# Reading a lysine-lined helical site through successive replacements

## The chemical problem

The target is a putative lipoprotein from Microscilla, and the sequence shown may be only one of its domains. The site is formed by two helices and the short loop at Asn118 between them. It poses two demands at once. Lys108, Lys109, Lys123, Lys130 and Lys133 give it a strong positive character, while Ile112, Gly113, Ala115, Leu116 and Ala122 offer a narrow greasy strip. A binder must answer the charges without wasting the strip.

The complexes described here, and every verdict on binding, come from structure-based computation; nothing has been measured at the bench.

Target sequence: MLMKNKVSLIFCIPIILLSSCQTKETQVQHSIQQLNQFTTQLLRKTKEKPDLITGIKDAQEYLTANKNNMRQHIELTKTTSRVQVSEKTMKAWQAAVTANLTKVETLKKVHIGQALQNEELAKQLNKLVKEYKDLLQK

The starting binder is a 72-residue minibinder whose first two helices make the contacts. On helix 1, Glu2, Asp13 and Asp17 form salt bridges with target Lys109, Lys108 and Lys130, and Leu5, Met8, Leu9 and Met16 supply greasy contacts. Helix 2 adds Phe24, Tyr27 and Leu35. This is the first running best.

Starting binder sequence: SEELLRRMLRIMDKVMDNKDPELFRMYSKLGAKFLRVEAGGGSEEEQASVAADMEELEKKIREKAREAAAAQ

Predicted starting complex, target first:
């Protein structure tokens, strides 16, 4: 019984598993970079216009256009096994989530003076920050 | 003060999650007062007056939430 294909398949399984673990590690590290870039671009949109409400709406449009891609990165990290990815990398992801959440929450502190005097601005700012948090925490 | 600022931010979140014109009117009045007190250096008396207004609005928010829950 010559079963070279069975022996080759069995022998290749450990190699495939090791490559998958390296790929997952690299994927999570890429996702950290994508989260940082996503947040940086979102915040930049809030500053690109002299009118703050327009800037917030532009940031909302950016969030909407990119949230599905960012959700895929977030889901990848959530479903990744601890056997597939180092604890250091998973801690780096969690730190990135916390830091970026803090950055976006700070928008409310920075603009509170205007938001307390302008209902439309307060609504748009609250909407943007809430949708960003929902994306990262769900 | 940082404590009052954090409380004001929480109130803003709760009012914006609610589409009640009365809550927004109270929020607008409170916000104007908060800004005046913080800009003026805020005496203990002025800060206590802002905190009392914050408490009144927080109570109203809870009241509205109970009314909404009871209407279901």

## The leucines that flank the greasy strip

Carrying p.Leu5Gln and p.Leu9Phe, the binder is, in relation to the running best, severely impaired in predicted binding, and the design is set aside. In the running best, binder Leu5 lies against target Lys109 and Ile112, and Leu9 covers Lys108, Lys109 and Ile112. The new complex is not modelled firmly enough for its contacts to be read. Glutamine brings polarity to a greasy contact and phenylalanine brings bulk, so either may be at fault; the pair cannot be separated here.

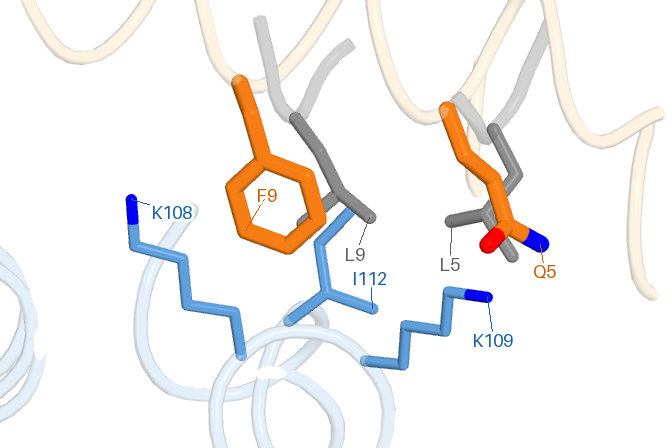
Close-up of p.Leu5Gln and p.Leu9Phe, with the old side chains gray, the new ones orange and target residues Lys108, Lys109 and Ile112 blue. The close-ups each come from a single predicted structure, whose polar contacts are dashed; the discussion ignores those that don't recur across predictions.

Entry — p.Leu35Ala, binder against the target: a large predicted regression from the running best, which stays in place. Leu35, on helix 2 of the binder, rests on target Gly113 and Leu116. The model of the alanine version is too uncertain to show what replaces those contacts. The likely reason is size: alanine is greasy too, but much smaller, and covers less of the strip.

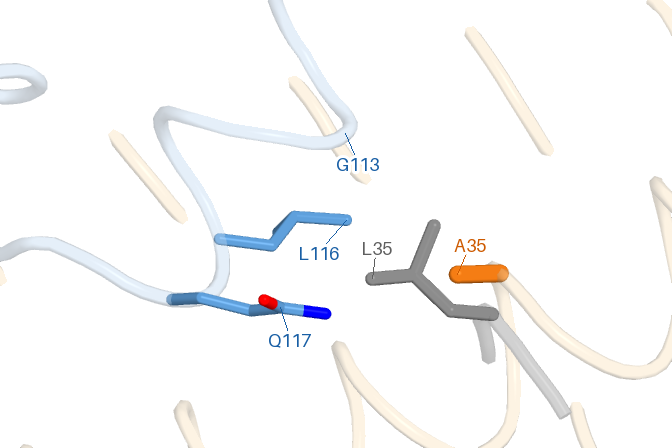
Close-up of p.Leu35Ala beside target residues Gly113, Leu116 and Gln117.

Introduce p.Leu9Glu and what you get is a steep decline in predicted binding, so the running best is kept. An acid facing Lys108 and Lys109 sounds attractive on charge alone. Yet Leu9 also touches Ile112, and a charged side chain there probably gives up greasy contact that the lysines do not repay. The new pose is not dependable, so this remains an inference.

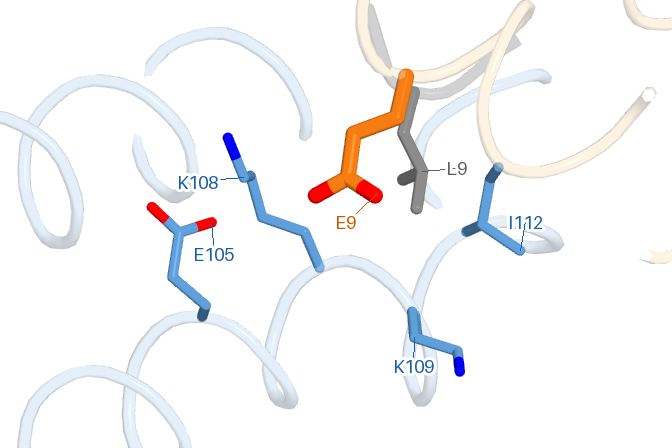
Close-up of p.Leu9Glu, the variant laid onto the earlier design's pose, near target residues Glu105, Lys108, Lys109 and Ile112.

## The acids and the methionine of helix 1

Carrying p.Asp13Glu, the binder is, in relation to the running best, improved in predicted binding, and this design becomes the new running best. Asp13 forms a salt bridge with target Lys108, and Glu13 forms the same one. Glutamate keeps the negative charge on a slightly longer side chain, which may suit the lysine better, but the listed contacts are identical and do not themselves explain the gain.

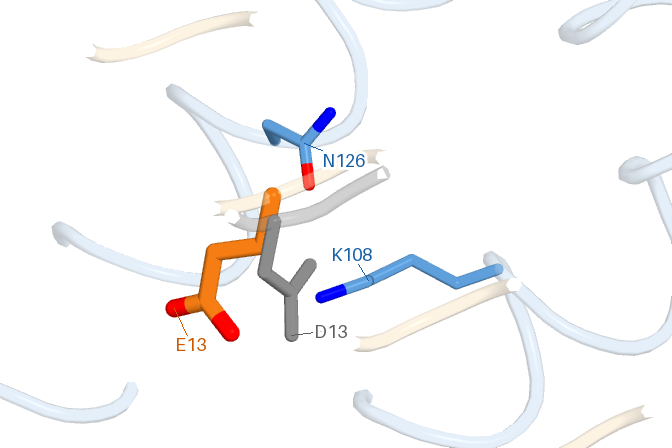
Close-up of p.Asp13Glu with target residues Lys108 and Asn126.

Entry — p.Glu2Tyr with p.Met8Arg, binder against the target: a large predicted regression from the running best, and neither replacement is carried forward. Glu2 holds a salt bridge with target Lys109, while Met8 sits on Ile112 and Leu116. The first replacement removes a negative charge; the second puts a positive one on a greasy patch in a lysine-rich site. Both look unfavorable, but the modelled pose is unreliable and the blame cannot be divided.

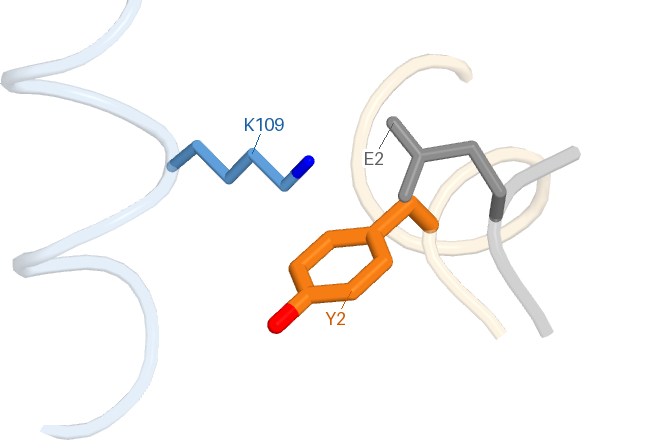
Close-up of p.Glu2Tyr, the variant laid onto the earlier design's pose, near target residue Lys109.

## The aromatic near the loop

Introduce p.Phe24Trp and what you get is a decline in predicted binding, and phenylalanine stays. Phe24 opens helix 2's share of the interface, touching target Glu119 and Lys123. Tryptophan keeps Glu119 but loses Lys123. The larger ring system apparently finds no additional partner in this setting, which fits the poorer result.

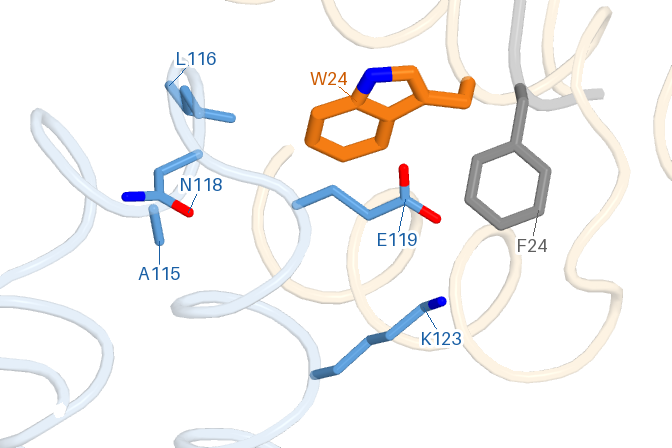
Close-up of p.Phe24Trp among target residues Ala115, Leu116, Asn118, Glu119 and Lys123.

## The first turn and its neighbors

Carrying p.Glu2Ile, the binder is, in relation to the running best, severely impaired in predicted binding, so Glu2 is retained. The salt bridge to target Lys109 disappears, and Ile2 settles into no lasting contact with the target. An uncharged, greasy side chain has nothing to offer the lysine's charge, which is the probable reason for the loss.

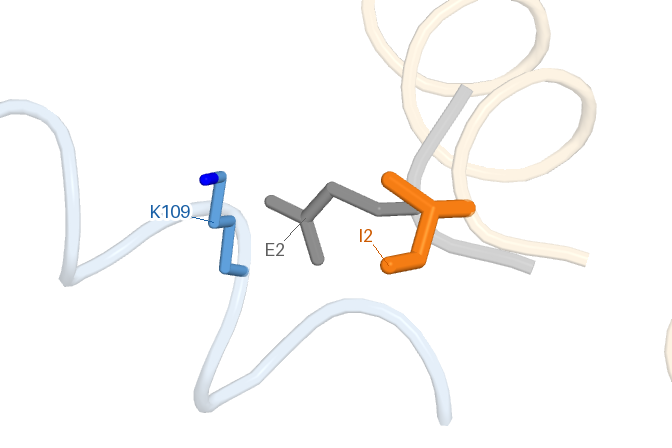
Close-up of p.Glu2Ile with target residue Lys109.

Entry — p.Leu9Val, binder against the target: essentially no predicted change from the running best, which therefore stands. Val9 still reaches Lys108, Lys109 and Ile112, just as Leu9 does. Elsewhere, binder Met12 gains contact with Ile112, and Glu13 lies against Lys108. Valine is smaller but equally greasy, so the character of the contact survives, which may be why little shifts.

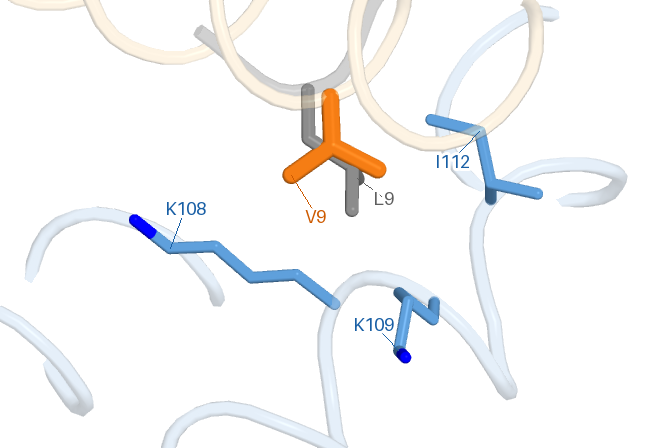
Close-up of p.Leu9Val with target residues Lys108, Lys109 and Ile112.

Introduce p.Glu2Tyr, now on its own, and what you get is a decline in predicted binding, and the running best is unchanged. Tyr2 has only a marginal touch on target Lys109 where Glu2 has a salt bridge. Binder Tyr27 gains a hydrogen bond to the backbone of Ala115, but this evidently does not compensate. The simplest inference is again the missing negative charge.

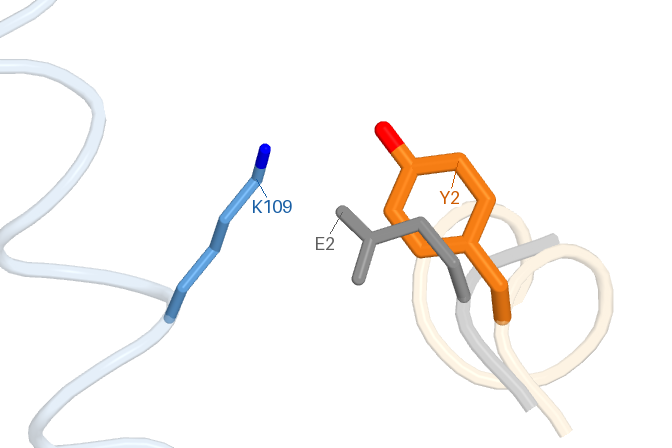
Close-up of p.Glu2Tyr with target residue Lys109.

## The interhelical loop and the face of helix 2

Carrying p.Lys19Gly and p.Tyr27Leu, the binder is, in relation to the running best, improved in predicted binding, and both replacements are carried forward. Residue 19 lies in the loop between the binder's helices and has no steady contact with the target, as lysine or as glycine. Residue 27 rests on target Leu116 before and after. Leucine offers that residue a wholly greasy partner, a plausible benefit, but the loop change could matter as much. Binder Met12 loses a contact with Ala122, so the contacts alone do not account for the gain.

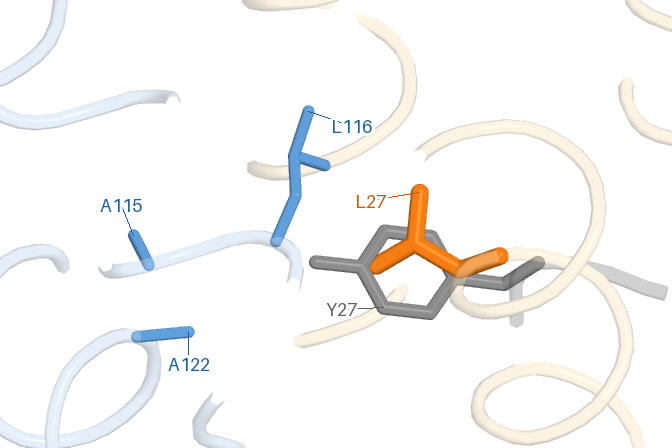
Close-up of p.Tyr27Leu with target residues Ala115, Leu116 and Ala122.

## The far end of helix 1

Entry — p.Met16Gln, binder against the target: a large predicted regression from the running best, so Met16 remains. Met16 spans target Ala122, Lys123 and Asn126; Gln16 keeps only Ala122. Binder Leu35 also loses its contact with Gln117. Glutamine is of similar length but polar, and it probably makes a poorer partner for the greasy portions of this surface.

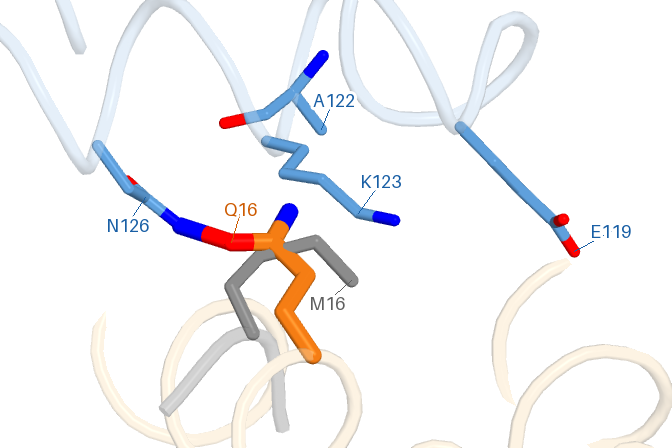
Close-up of p.Met16Gln with target residues Glu119, Ala122, Lys123 and Asn126.

Introduce p.Glu13Lys with p.Leu35Ala and what you get is a steep decline in predicted binding, and both are dropped. Glu13 forms a salt bridge with target Lys108, whereas a lysine there would set like charges against each other. Leu35 covers Gly113, Leu116 and Gln117, which alanine is too small to match. The shortened side chain alone already carries a large predicted cost, so this design does not reveal what Lys13 adds, and its pose is too uncertain to help.

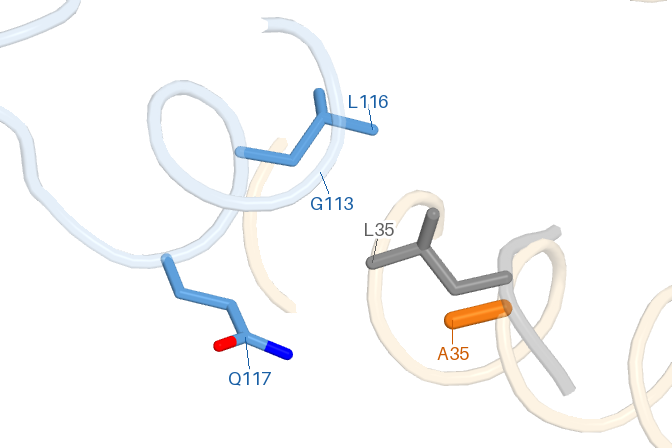
Close-up of p.Leu35Ala, the variant laid onto the earlier design's pose, near target residues Gly113, Leu116 and Gln117.

## Aromatics at both ends of the site

Carrying p.Glu2Tyr and p.Leu5Phe, the binder is, in relation to the running best, severely impaired in predicted binding, and neither is kept. Tyr2 again makes only a faint contact with target Lys109 in place of the salt bridge. Phe5 touches Lys109 and Ile112, where Leu5 touches Ile112 alone, so the listed contacts at position 5 actually grow. The lost charge at position 2 is the likelier liability, though a cost from the bulkier Phe5 cannot be excluded.

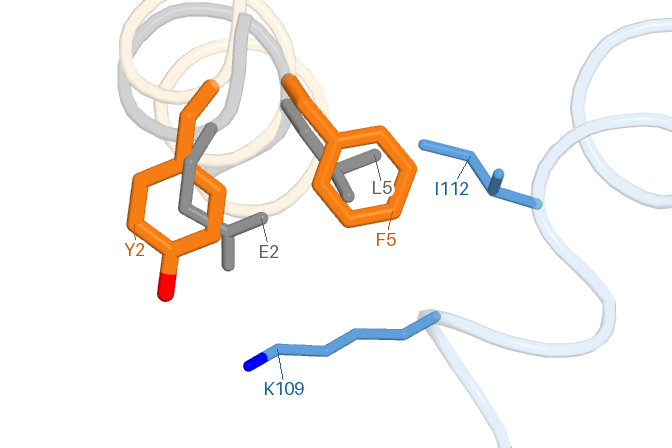
Close-up of p.Glu2Tyr and p.Leu5Phe with target residues Lys109 and Ile112.

Entry — p.Phe24Trp, binder against the target: a predicted improvement on the running best, and the tryptophan is carried forward. The same replacement lowers predicted binding when residues 19 and 27 are lysine and tyrosine; here they are glycine and leucine. Phe24 touches only target Glu119, while Trp24 reaches Leu116, Asn118 and Glu119. The broad aromatic surface now has partners, which plausibly explains the gain. Which of the two earlier changes makes this possible is not resolved.

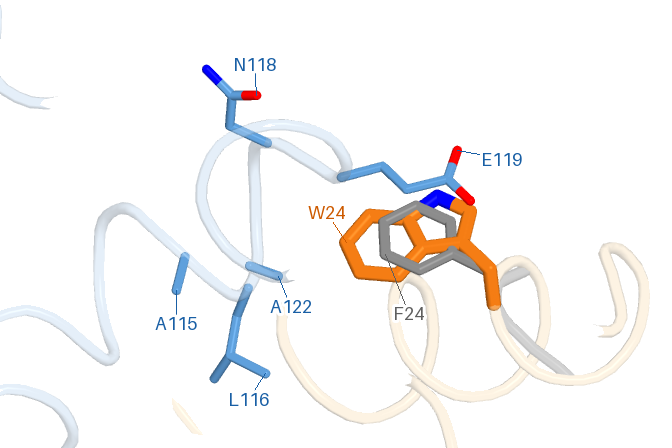
Close-up of p.Phe24Trp with target residues Ala115, Leu116, Asn118, Glu119 and Ala122.

## The middle of helix 1

Introduce p.Leu9Val with p.Asn18Val and what you get is no clear shift in predicted binding, so the running best is kept. Val9 holds the same three target residues as Leu9: Lys108, Lys109 and Ile112. Residue 18, near the end of helix 1, has no steady target contact in either form. Met12 gains Ile112. A greasy-for-greasy exchange and a change away from the interface are together consistent with a flat result.

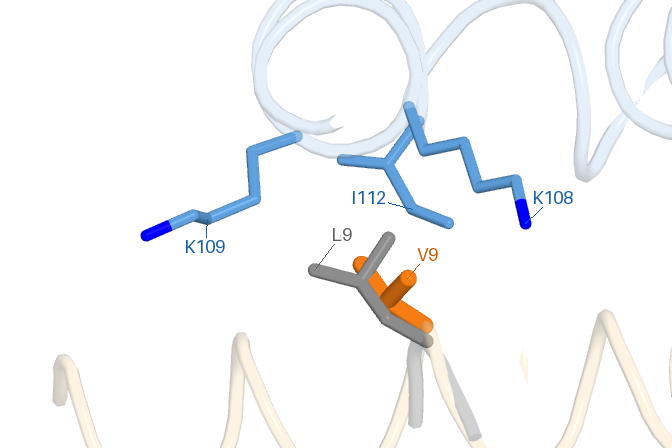
Close-up of p.Leu9Val with target residues Lys108, Lys109 and Ile112.

Carrying p.Met12Asn, the binder is, in relation to the running best, impaired in predicted binding, and methionine stays. Met12 lies against target Ala115; Asn12 touches Ile112 instead. Around it, Leu5 loses Ile112 and Trp24 loses Leu116. A short polar side chain in the middle of a greasy strip is a poor match, and that probably underlies the decline.

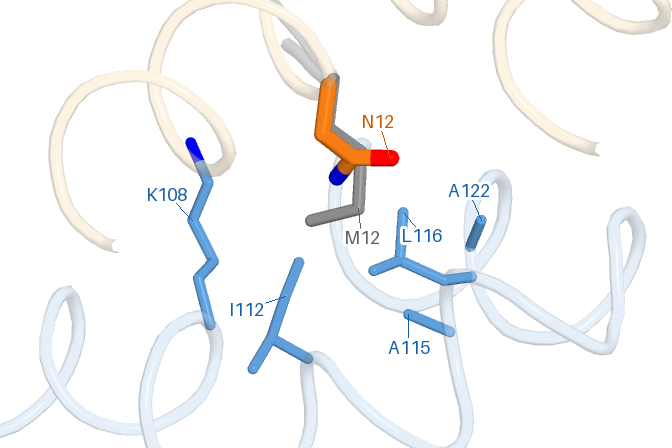
Close-up of p.Met12Asn with target residues Lys108, Ile112, Ala115, Leu116 and Ala122.

Entry — p.Leu9Val alone, binder against the target: practically no predicted change from the running best, which keeps its leucine. Val9 retains Lys108 and Lys109 but gives up Ile112, which Met12 picks up. Glu13 gains contact with Lys108 but also comes close to target Glu105, a like charge. These small gains and losses may roughly cancel.

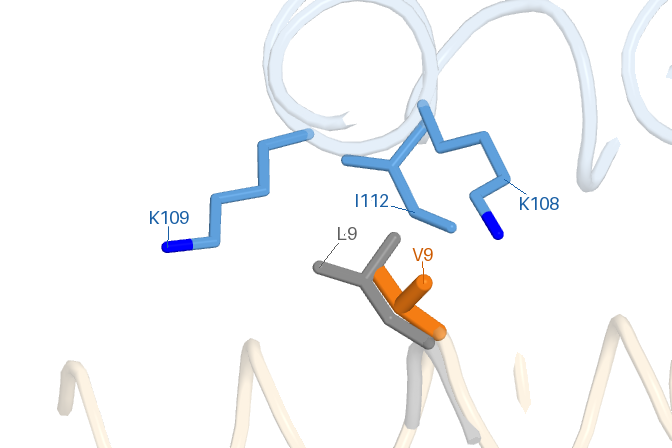
Close-up of p.Leu9Val with target residues Lys108, Lys109 and Ile112.

## The assembled interface

The overall best is the design carrying p.Asp13Glu, p.Lys19Gly, p.Phe24Trp and p.Tyr27Leu. Its predicted binding is far better than that of the starting binder, and its interface is modelled with confidence. Asp17 now pairs a hydrogen bond to target Asn126 with its salt bridge to Lys130.

Final binder sequence: SEELLRRMLRIMEKVMDNGDPELWRMLSKLGAKFLRVEAGGGSEEEQASVAADMEELEKKIREKAREAAAAQ

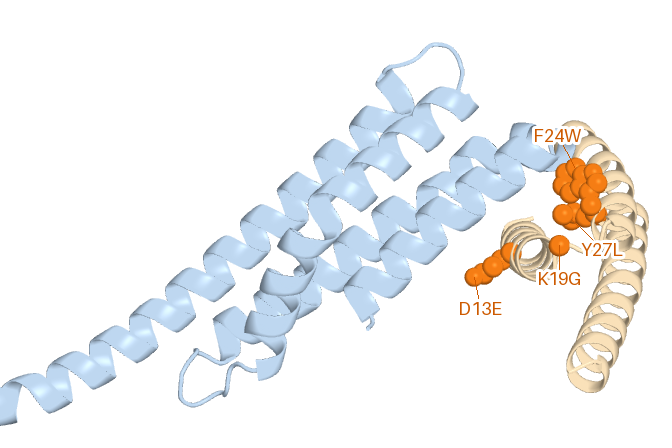
The whole final complex, target pale blue and binder pale orange, with the side chains that differ from the start as orange spheres.

## What this target wants from a binder

The predictions favor a helix 1 with acids at its edges and greasy side chains between them. Position 2 needs a negative charge for target Lys109: isoleucine and tyrosine each cost predicted binding when tried alone. Position 13 also favors an acid, glutamate over aspartate, facing Lys108. Asp17 serves Lys130 but is never varied, so its importance is only presumed.

Acids do not belong everywhere near the lysines. Position 9 favors a greasy side chain, with leucine and valine nearly equivalent and glutamate strongly disfavored. Methionine is favored over asparagine at position 12 and over glutamine at position 16. At positions 5 and 8, leucine and methionine are the safe choices, although the alternatives there are tried only alongside other replacements.

On helix 2, position 35 needs the size of leucine, not alanine, to cover Gly113 and Leu116. Leucine at position 27 is favored only as part of a pair with Gly19. Tryptophan at position 24 helps when that pair is present and hurts when it is absent, so a replacement that fails in one setting can merit another try after its surroundings change.

The things to avoid, then, are losing the acid at position 2, placing polar or charged groups on the greasy strip, and trimming Leu35. Added positive charge is also a poor prospect beside so many lysines, though the designs that include it never test it alone.